Designing a minibinder against a bacterial CBS domain-containing protein

The target is a CBS domain-containing protein from bacteria: MKVKEVMRPRADVINADHTVEEAAKMMAKGDYGSLPVEREDKMVGMITDRDIVVRVVARGLDPADTKVSECMTEGINYCYDDDDVAVVGQSMISFKIRRMPVINRSKRLIGMLSLGDIANRAQNKNLSHDILSHVSH

The starting binder is: SPDLEEAEESPELRAKYEEFLAQGGIFRDSPEQRALYHELFVRNLARDPDDPILREFFARFQAM

Computed backbone of the complex, before any changes:
Amino acid sequence: MKVKEVMRPRADVINADHTVEEAAKMMAKGDYGSLPVEREDKMVGMITDRDIVVRVVARGLDPADTKVSECMTEGINYCYDDDDVAVVGQSMISFKIRRMPVINRSKRLIGMLSLGDIANRAQNKNLSHDILSHVSH
Amino acid sequence: SPDLEEAEESPELRAKYEEFLAQGGIFRDSPEQRALYHELFVRNLARDPDDPILREFFARFQAM
Repeated sequence: MKVKEVMRPRADVINADHTVEEAAKMMAKGDYGSLPVEREDKMVGMITDRDIVVRVVARGLDPADTKVSECMTEGINYCYDDDDVAVVGQSMISFKIRRMPVINRSKRLIGMLSLGDIANRAQNKNLSHDILSHVSH
Repeated sequence: SPDLEEAEESPELRAKYEEFLAQGGIFRDSPEQRALYHELFVRNLARDPDDPILREFFARFQAM
């Protein structure tokens, strides 16, 4: 089973020069805890709701005046749309990654893969069991 | 995520933060902002309830 068969084909992203508050609003509305960060159409990092609350809010910084680039984690762990979903899913469990950007061979972001989507759609009995034990419900 | 040592700030930074809170902080006039970041904290704690940094910083946030 390929990643592209399980992934969500659209990914929300945020520009590195946008505000942390915009990222927080997107996460709250979309019910997810991380966003890929882009600059000039390149993926440059990831920002998480943990980064927001730990690095910005708890430090007394104003999220409306803080750029995403100031608190993001630089670099991106990603997978290809033609990768084996069972292999990617096991890697995500091992590194405690809940959501992973999916790129095509032209290095363009084309979707997001989540452990929840793997558990619900992959129908792989052994992989689904292992993922359900790591996904909070 | 940022290094945990960076999140455990110096006494000077903690004192500056506490002084900022005493002046009403960034949320004194924005219940919507407070609710937003409260929700993000709660989501993080639900995913990682044993994270000591999240617990400490949630307590700081609630004192705002």

All structures and binding outcomes here are predicted by computer, not measured.

Q: Could you tell me whether N44A is predicted to make this a weaker binder?

A: Not weaker; it is predicted to be much stronger. In the binder's second helix, N44 hydrogen-bonds to target D49 and presses against D49 and R50. Alanine only grazes them, and binder L40 gains a contact with target I52. The smaller side chain may let the helices fit together better, outweighing the lost hydrogen bond. N44A joins the baseline, the best design so far.

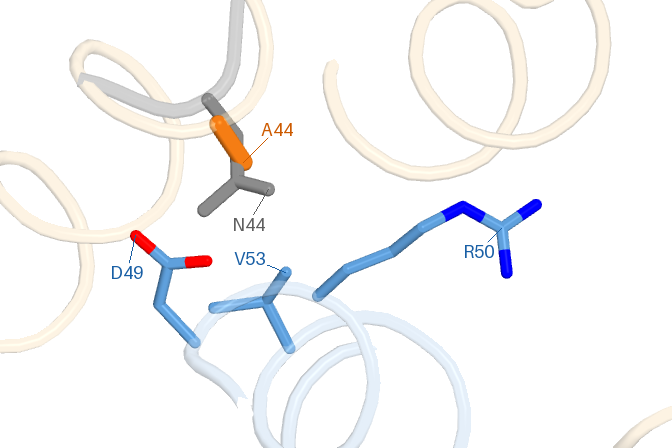
N44A beside target D49, R50 and V53, with the old side chain gray, the new one orange and target residues blue. In every panel, a dashed line is a polar contact in that particular model; the text goes by what most predictions agree on, which may be fewer bonds.

Q: Give me a call on K16H+Y37R+L54W: keep, cut, or indifferent?

A: Cut; predicted binding worsens sharply. In the baseline, binder K16 hydrogen-bonds to the backbone of target D65, and binder L54 rests on target R50 and V54. Binder Y37 hydrogen-bonds to target E21 while lying against A24, I52, V57 and P63. The variant cannot be placed reliably on the target. Burying a charged arginine in that nonpolar patch is a plausible cause, but the three mutations cannot be judged separately.

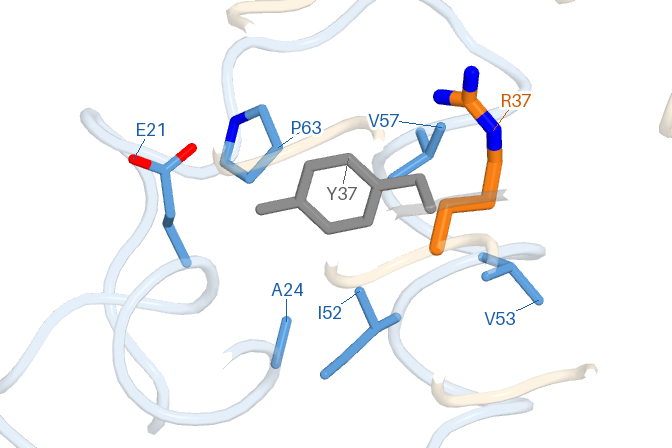
Y37R, with the variant laid onto the earlier design's pose, among target E21, A24, I52, V53, V57 and P63.

Q: How does L40S change affinity for the target?

A: It is predicted to lower it greatly. From the second helix, binder L40 reaches target A24, D49 and I52, spanning two helical segments. Serine is short and polar, so it probably leaves that space unfilled, and no dependable binding arrangement emerges. Leucine stays.

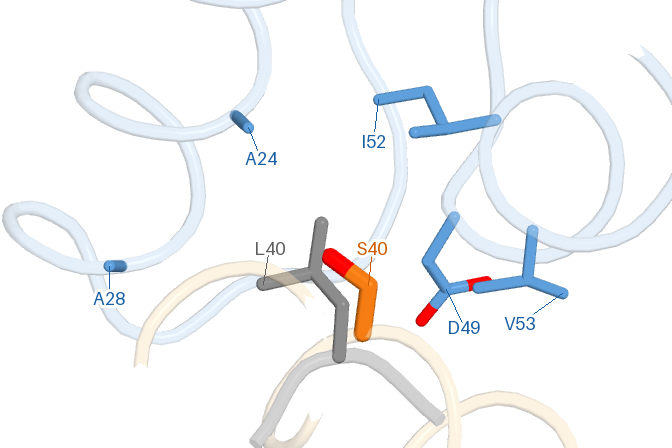
L40S with target A24, A28, D49, I52 and V53.

Q: R43L: good idea or bad idea for binding?

A: Bad idea by the prediction; binding drops steeply. Binder R43, also in the second helix, hydrogen-bonds to the backbone of target M27 and A28 and forms a salt bridge with D31. A leucine side chain can do neither, which may be why the variant's placement becomes uncertain. The baseline keeps arginine.

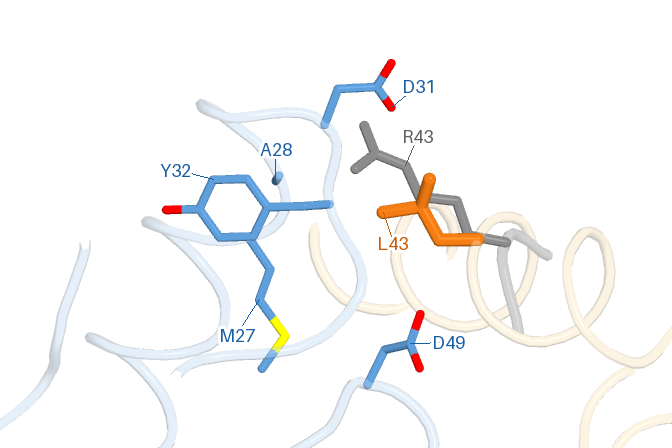
R43L with target M27, A28, D31, Y32 and D49.

Q: Is the A7D variant a stronger binder than the baseline?

A: No, it is predicted to be about equivalent. A7, in the binder's opening loop, only brushes target R59. Aspartate could in principle pair with that arginine, but finds no lasting partner. Binder Y17 gains a contact with target R59 to no evident benefit, and the mutation is left out.

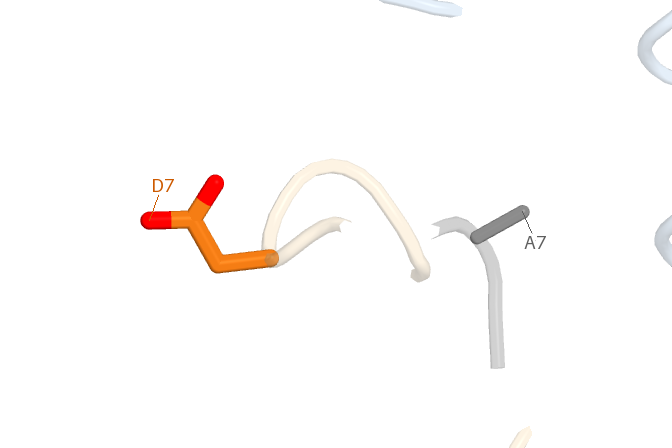
A7D, with the old binder laid onto the new pose and no target residue close enough to draw.

Q: Will Y37D let the binder engage the target more strongly?

A: No, it is expected to engage far less strongly. Binder Y37 both covers target A24, I52, V57 and P63 and hydrogen-bonds to E21. Aspartate lacks the ring and would bring a negative charge near that glutamate. As with the variant containing Y37R, no reliable pose results, suggesting that this site suits a large, uncharged side chain. Tyrosine stays.

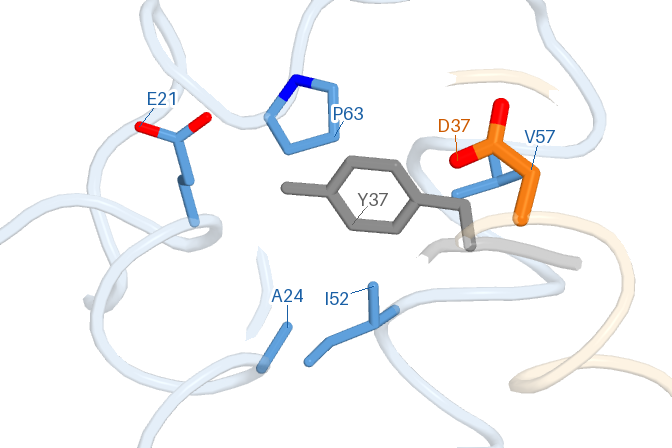
Y37D with target E21, A24, I52, V57 and P63.

Q: I was wondering, does D51W make this a weaker binder?

A: Yes, far weaker in the prediction. Binder D51 sits in the loop between the second and third helices and forms a salt bridge with target R50. Tryptophan removes the charge and adds considerable bulk, and either could explain why the complex is no longer well defined. The mutation is dropped.

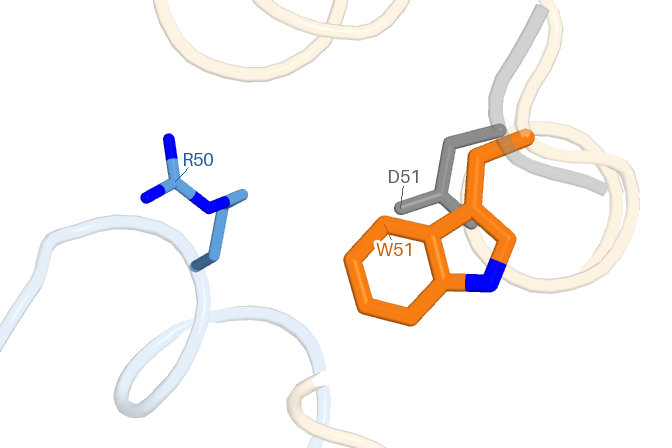
D51W with target R50.

Q: What is your call on F57A: keep, cut, or indifferent?

A: Keep; predicted binding improves. In the binder's third helix, F57 lies against target V54 and A58, whereas alanine touches only V54. Elsewhere, binder E6 gains salt bridges with target R50 and R55, though it also nears the like-charged target D51. Removing the ring may let the binder settle differently, since the local contacts alone do not explain the gain. The baseline is now N44A+F57A.

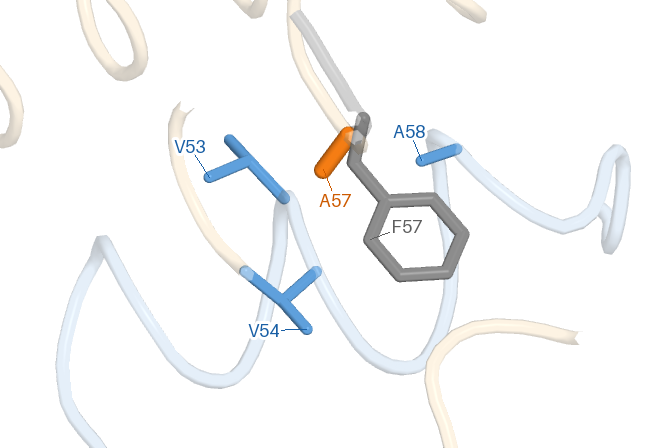
F57A with target V53, V54 and A58.

Q: How does F27A affect affinity?

A: It leaves predicted affinity about unchanged. F27, in the loop after the binder's first helix, spreads across the target loop from G60 to P63. Alanine keeps only the G60 contact, while binder Q33 gains a hydrogen bond to target D62. Either the ring contributes little or the new bond compensates. The baseline retains F27.

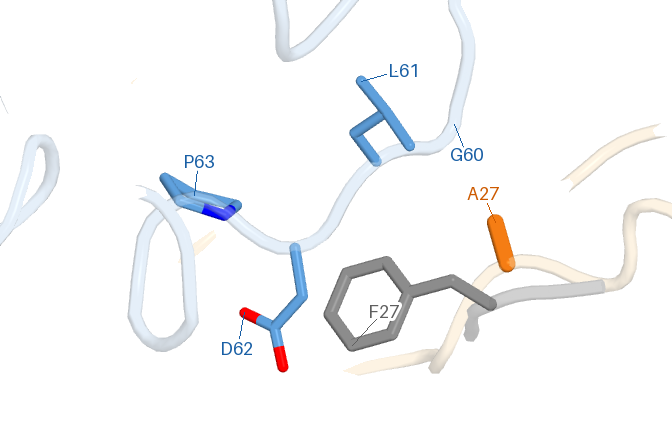
F27A with target G60, L61, D62 and P63.

Q: And L40D: good idea or bad idea for binding?

A: Bad idea; computed binding falls a long way. Binder L40 nestles against target A24, A28 and D49, but aspartate holds no stable contact. The binder shifts, and its K16 and Y17 lose their packing against target T66 and L61, respectively. Repulsion from target D49 may contribute, but the similar result with serine points to lost hydrophobic packing as the shared cause. Leucine stays.

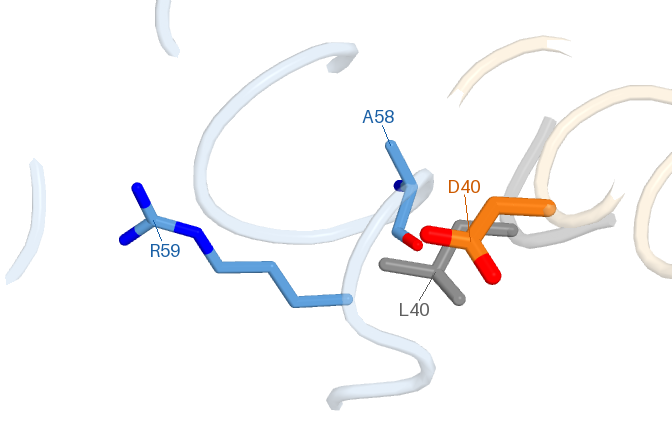
L40D, with the old binder laid onto the new pose and target A58 and R59 drawn.

Q: Does the K16R variant bind more strongly than the baseline?

A: No, the two are modelled as roughly equal. In the binder's first helix, K16 hydrogen-bonds to the backbone of target D65 and leans on T66. Arginine keeps both interactions and adds a hydrogen bond to target T66 and a salt bridge with E70. Small packing losses at binder F27 and A44 may offset these, or the new bonds may gain little over bonds to water. Lysine is retained.

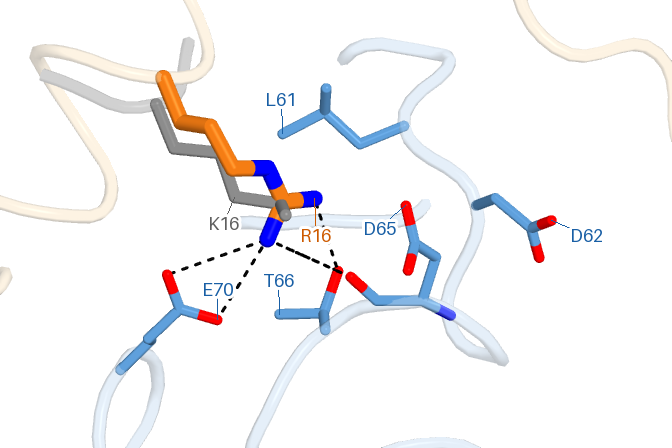
K16R with target L61, D62, D65, T66 and E70.

Q: Will F27V let the binder hold the target more strongly?

A: No, about as strongly, according to the prediction. Valine gives up the ring's contacts with target G60 through P63 and merely skims G60. Together with F27A, this suggests that the binder does not depend on a large side chain here. The baseline is unchanged.

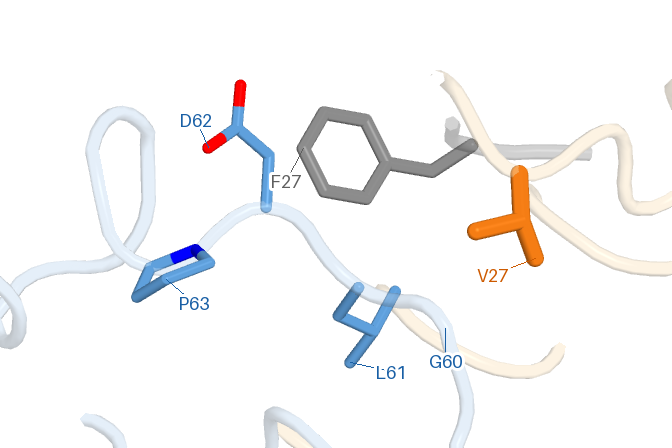
F27V with target G60, L61, D62 and P63.

Q: Might you tell me whether R47H+D51Y+I53L weakens binding?

A: Yes, predicted binding is much weaker. Binder R47, in the second helix, forms a salt bridge with target D49 and contacts R98, while histidine only grazes R98. Binder Y51 rests against target R50 without the aspartate's salt bridge. In the binder's third helix, L53 loses the contact that isoleucine makes with target V54. The loss at position 51 echoes D51W, but any of the three mutations could contribute, and none is kept.

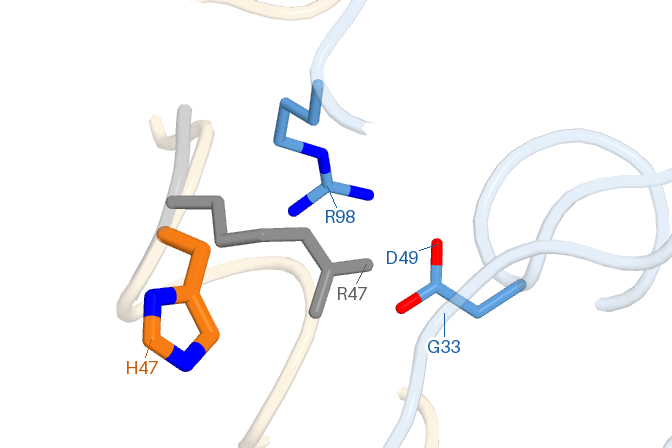
R47H with target G33, D49 and R98.

Q: Give me a call on E6Y+E9L+D29L: keep, cut, or indifferent?

A: Keep; modelled binding improves. All three lie in binder loops. E6Y gives up salt bridges with target R50 and R55 and the unfavorable approach to target D51, leaving a faint touch on R59. E9L trades a salt bridge with target R59 for packing against it, while still touching R55. D29L gives a previously unengaged position a contact with target P63. Meanwhile, binder E5 takes over the pairing with target R50. Added nonpolar contact may explain the gain, though this variant credits no single mutation. All three enter the baseline.

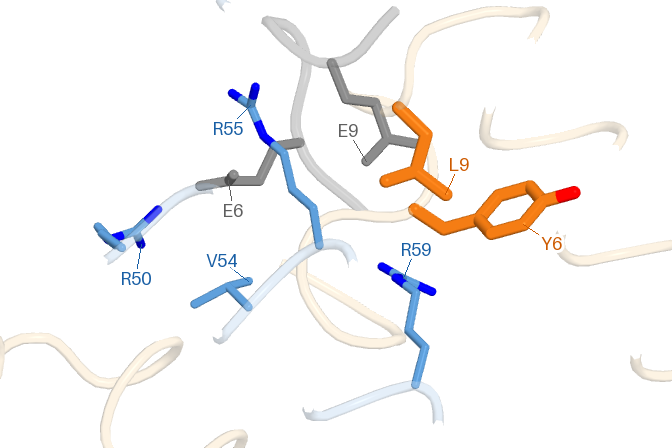
E9L and E6Y with target R50, V54, R55 and R59.

Q: What does F27L do to affinity for the target?

A: It is expected to leave it much the same. Leucine preserves the contacts of binder F27 with target L61 and D62 and adds G60, while binder L29 loses touch with target P63. Like alanine and valine, it suggests a position tolerant of nonpolar side chains of various sizes. F27 stays.

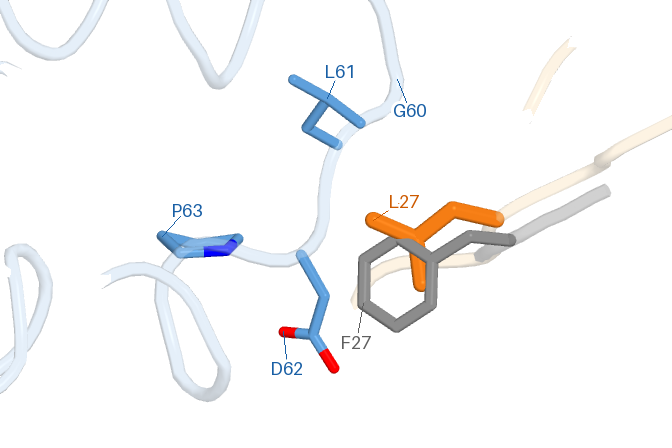
F27L with target G60, L61, D62 and P63.

Q: Y6E: good idea or bad idea for binding?

A: Neither, really; predicted binding holds steady. Both tyrosine and the restored glutamate scarcely reach target R59. Contacts along the binder's opening loop reshuffle, with its E8 replacing E5 as a partner of target R50. This implies that the earlier gain rests on E9L, D29L or both, with little need for E6Y. The baseline keeps Y6.

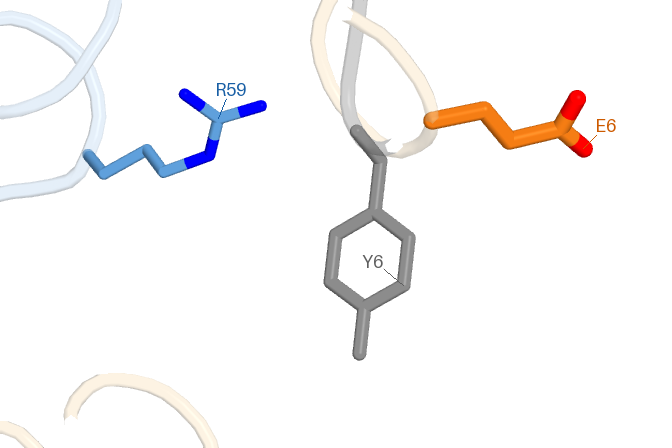
Y6E with target R59.

Q: Is the R47S variant a stronger binder than the baseline?

A: No, it is computed to be about equivalent. Serine loses the salt bridge between binder R47 and target D49 and makes no lasting contact of its own. That bridge therefore looks dispensable here, hinting that R47H+D51Y+I53L suffers more from its other mutations, although the baseline and the substitution differ. R47 is retained.

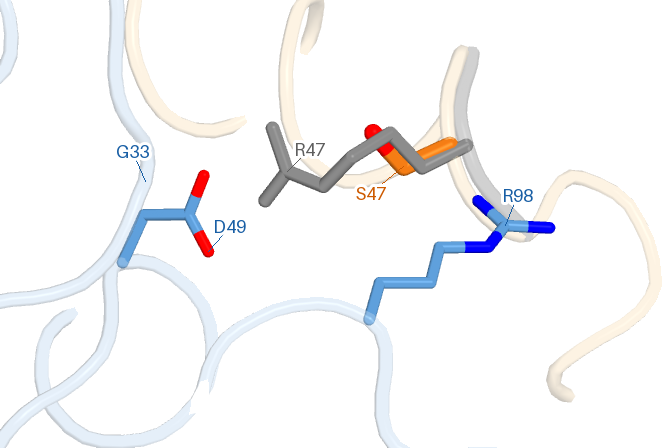
R47S with target G33, D49 and R98.

Q: Will L36I let the binder engage the target more strongly?

A: No, it is predicted to engage about as strongly. In the binder's second helix, leucine and isoleucine both sit against target A24 and K25. They match in size and are both hydrophobic, and the different branching seems to matter little. L36 stays.

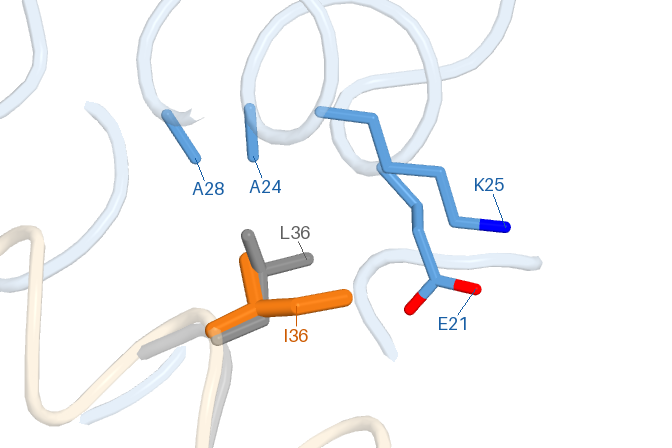
L36I with target E21, A24, K25 and A28.

Q: Could you tell me if R60E makes this a weaker binder?

A: Not weaker, just about equivalent in the prediction. Binder R60, in the third helix, makes only glancing contact with target A58, and glutamate does the same. The position is probably too peripheral for a charge reversal to matter, and the baseline stands.

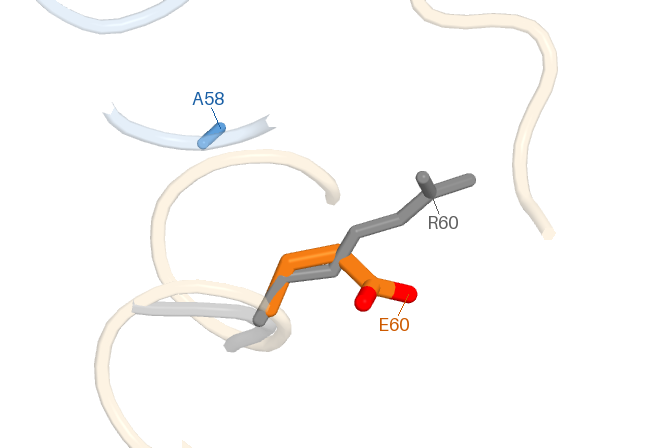
R60E with target A58.

The best design overall carries E6Y+E9L+D29L+N44A+F57A, has a confidently modelled interface and is predicted to bind far better than the start: SPDLEYAELSPELRAKYEEFLAQGGIFRLSPEQRALYHELFVRALARDPDDPILREAFARFQAM

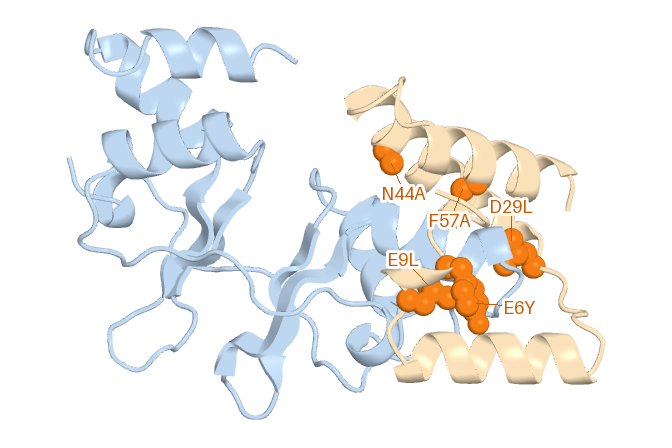
The whole final complex, with the target pale blue, the binder pale orange and side chains that differ from the start as orange spheres.

Q: What does this target want from a binder?

A: The predictions favor an interface built around the binder's second helix. Tyrosine at 37 covers the nonpolar patch of target A24, I52, V57 and P63 and hydrogen-bonds to E21. Leucine at binder position 40 supplies hydrophobic bulk between target helices, and arginine at 43 bonds to the target backbone around M27 and A28. Beyond that helix, aspartate is favored at binder position 51, opposite target R50.

Small side chains are favored at binder positions 44 and 57, where alanine outperforms asparagine and phenylalanine despite touching less of the target. Leucines at binder positions 9 and 29, against target R55, R59 and P63, appear useful, though their separate effects are unknown. Binder positions 6, 7, 16, 27, 36, 47 and 60 tolerate the single mutations tried.

The predictions argue against a charged residue at binder position 37, a small polar or acidic one at 40, a nonpolar replacement for arginine at 43, and a bulky aromatic at 51.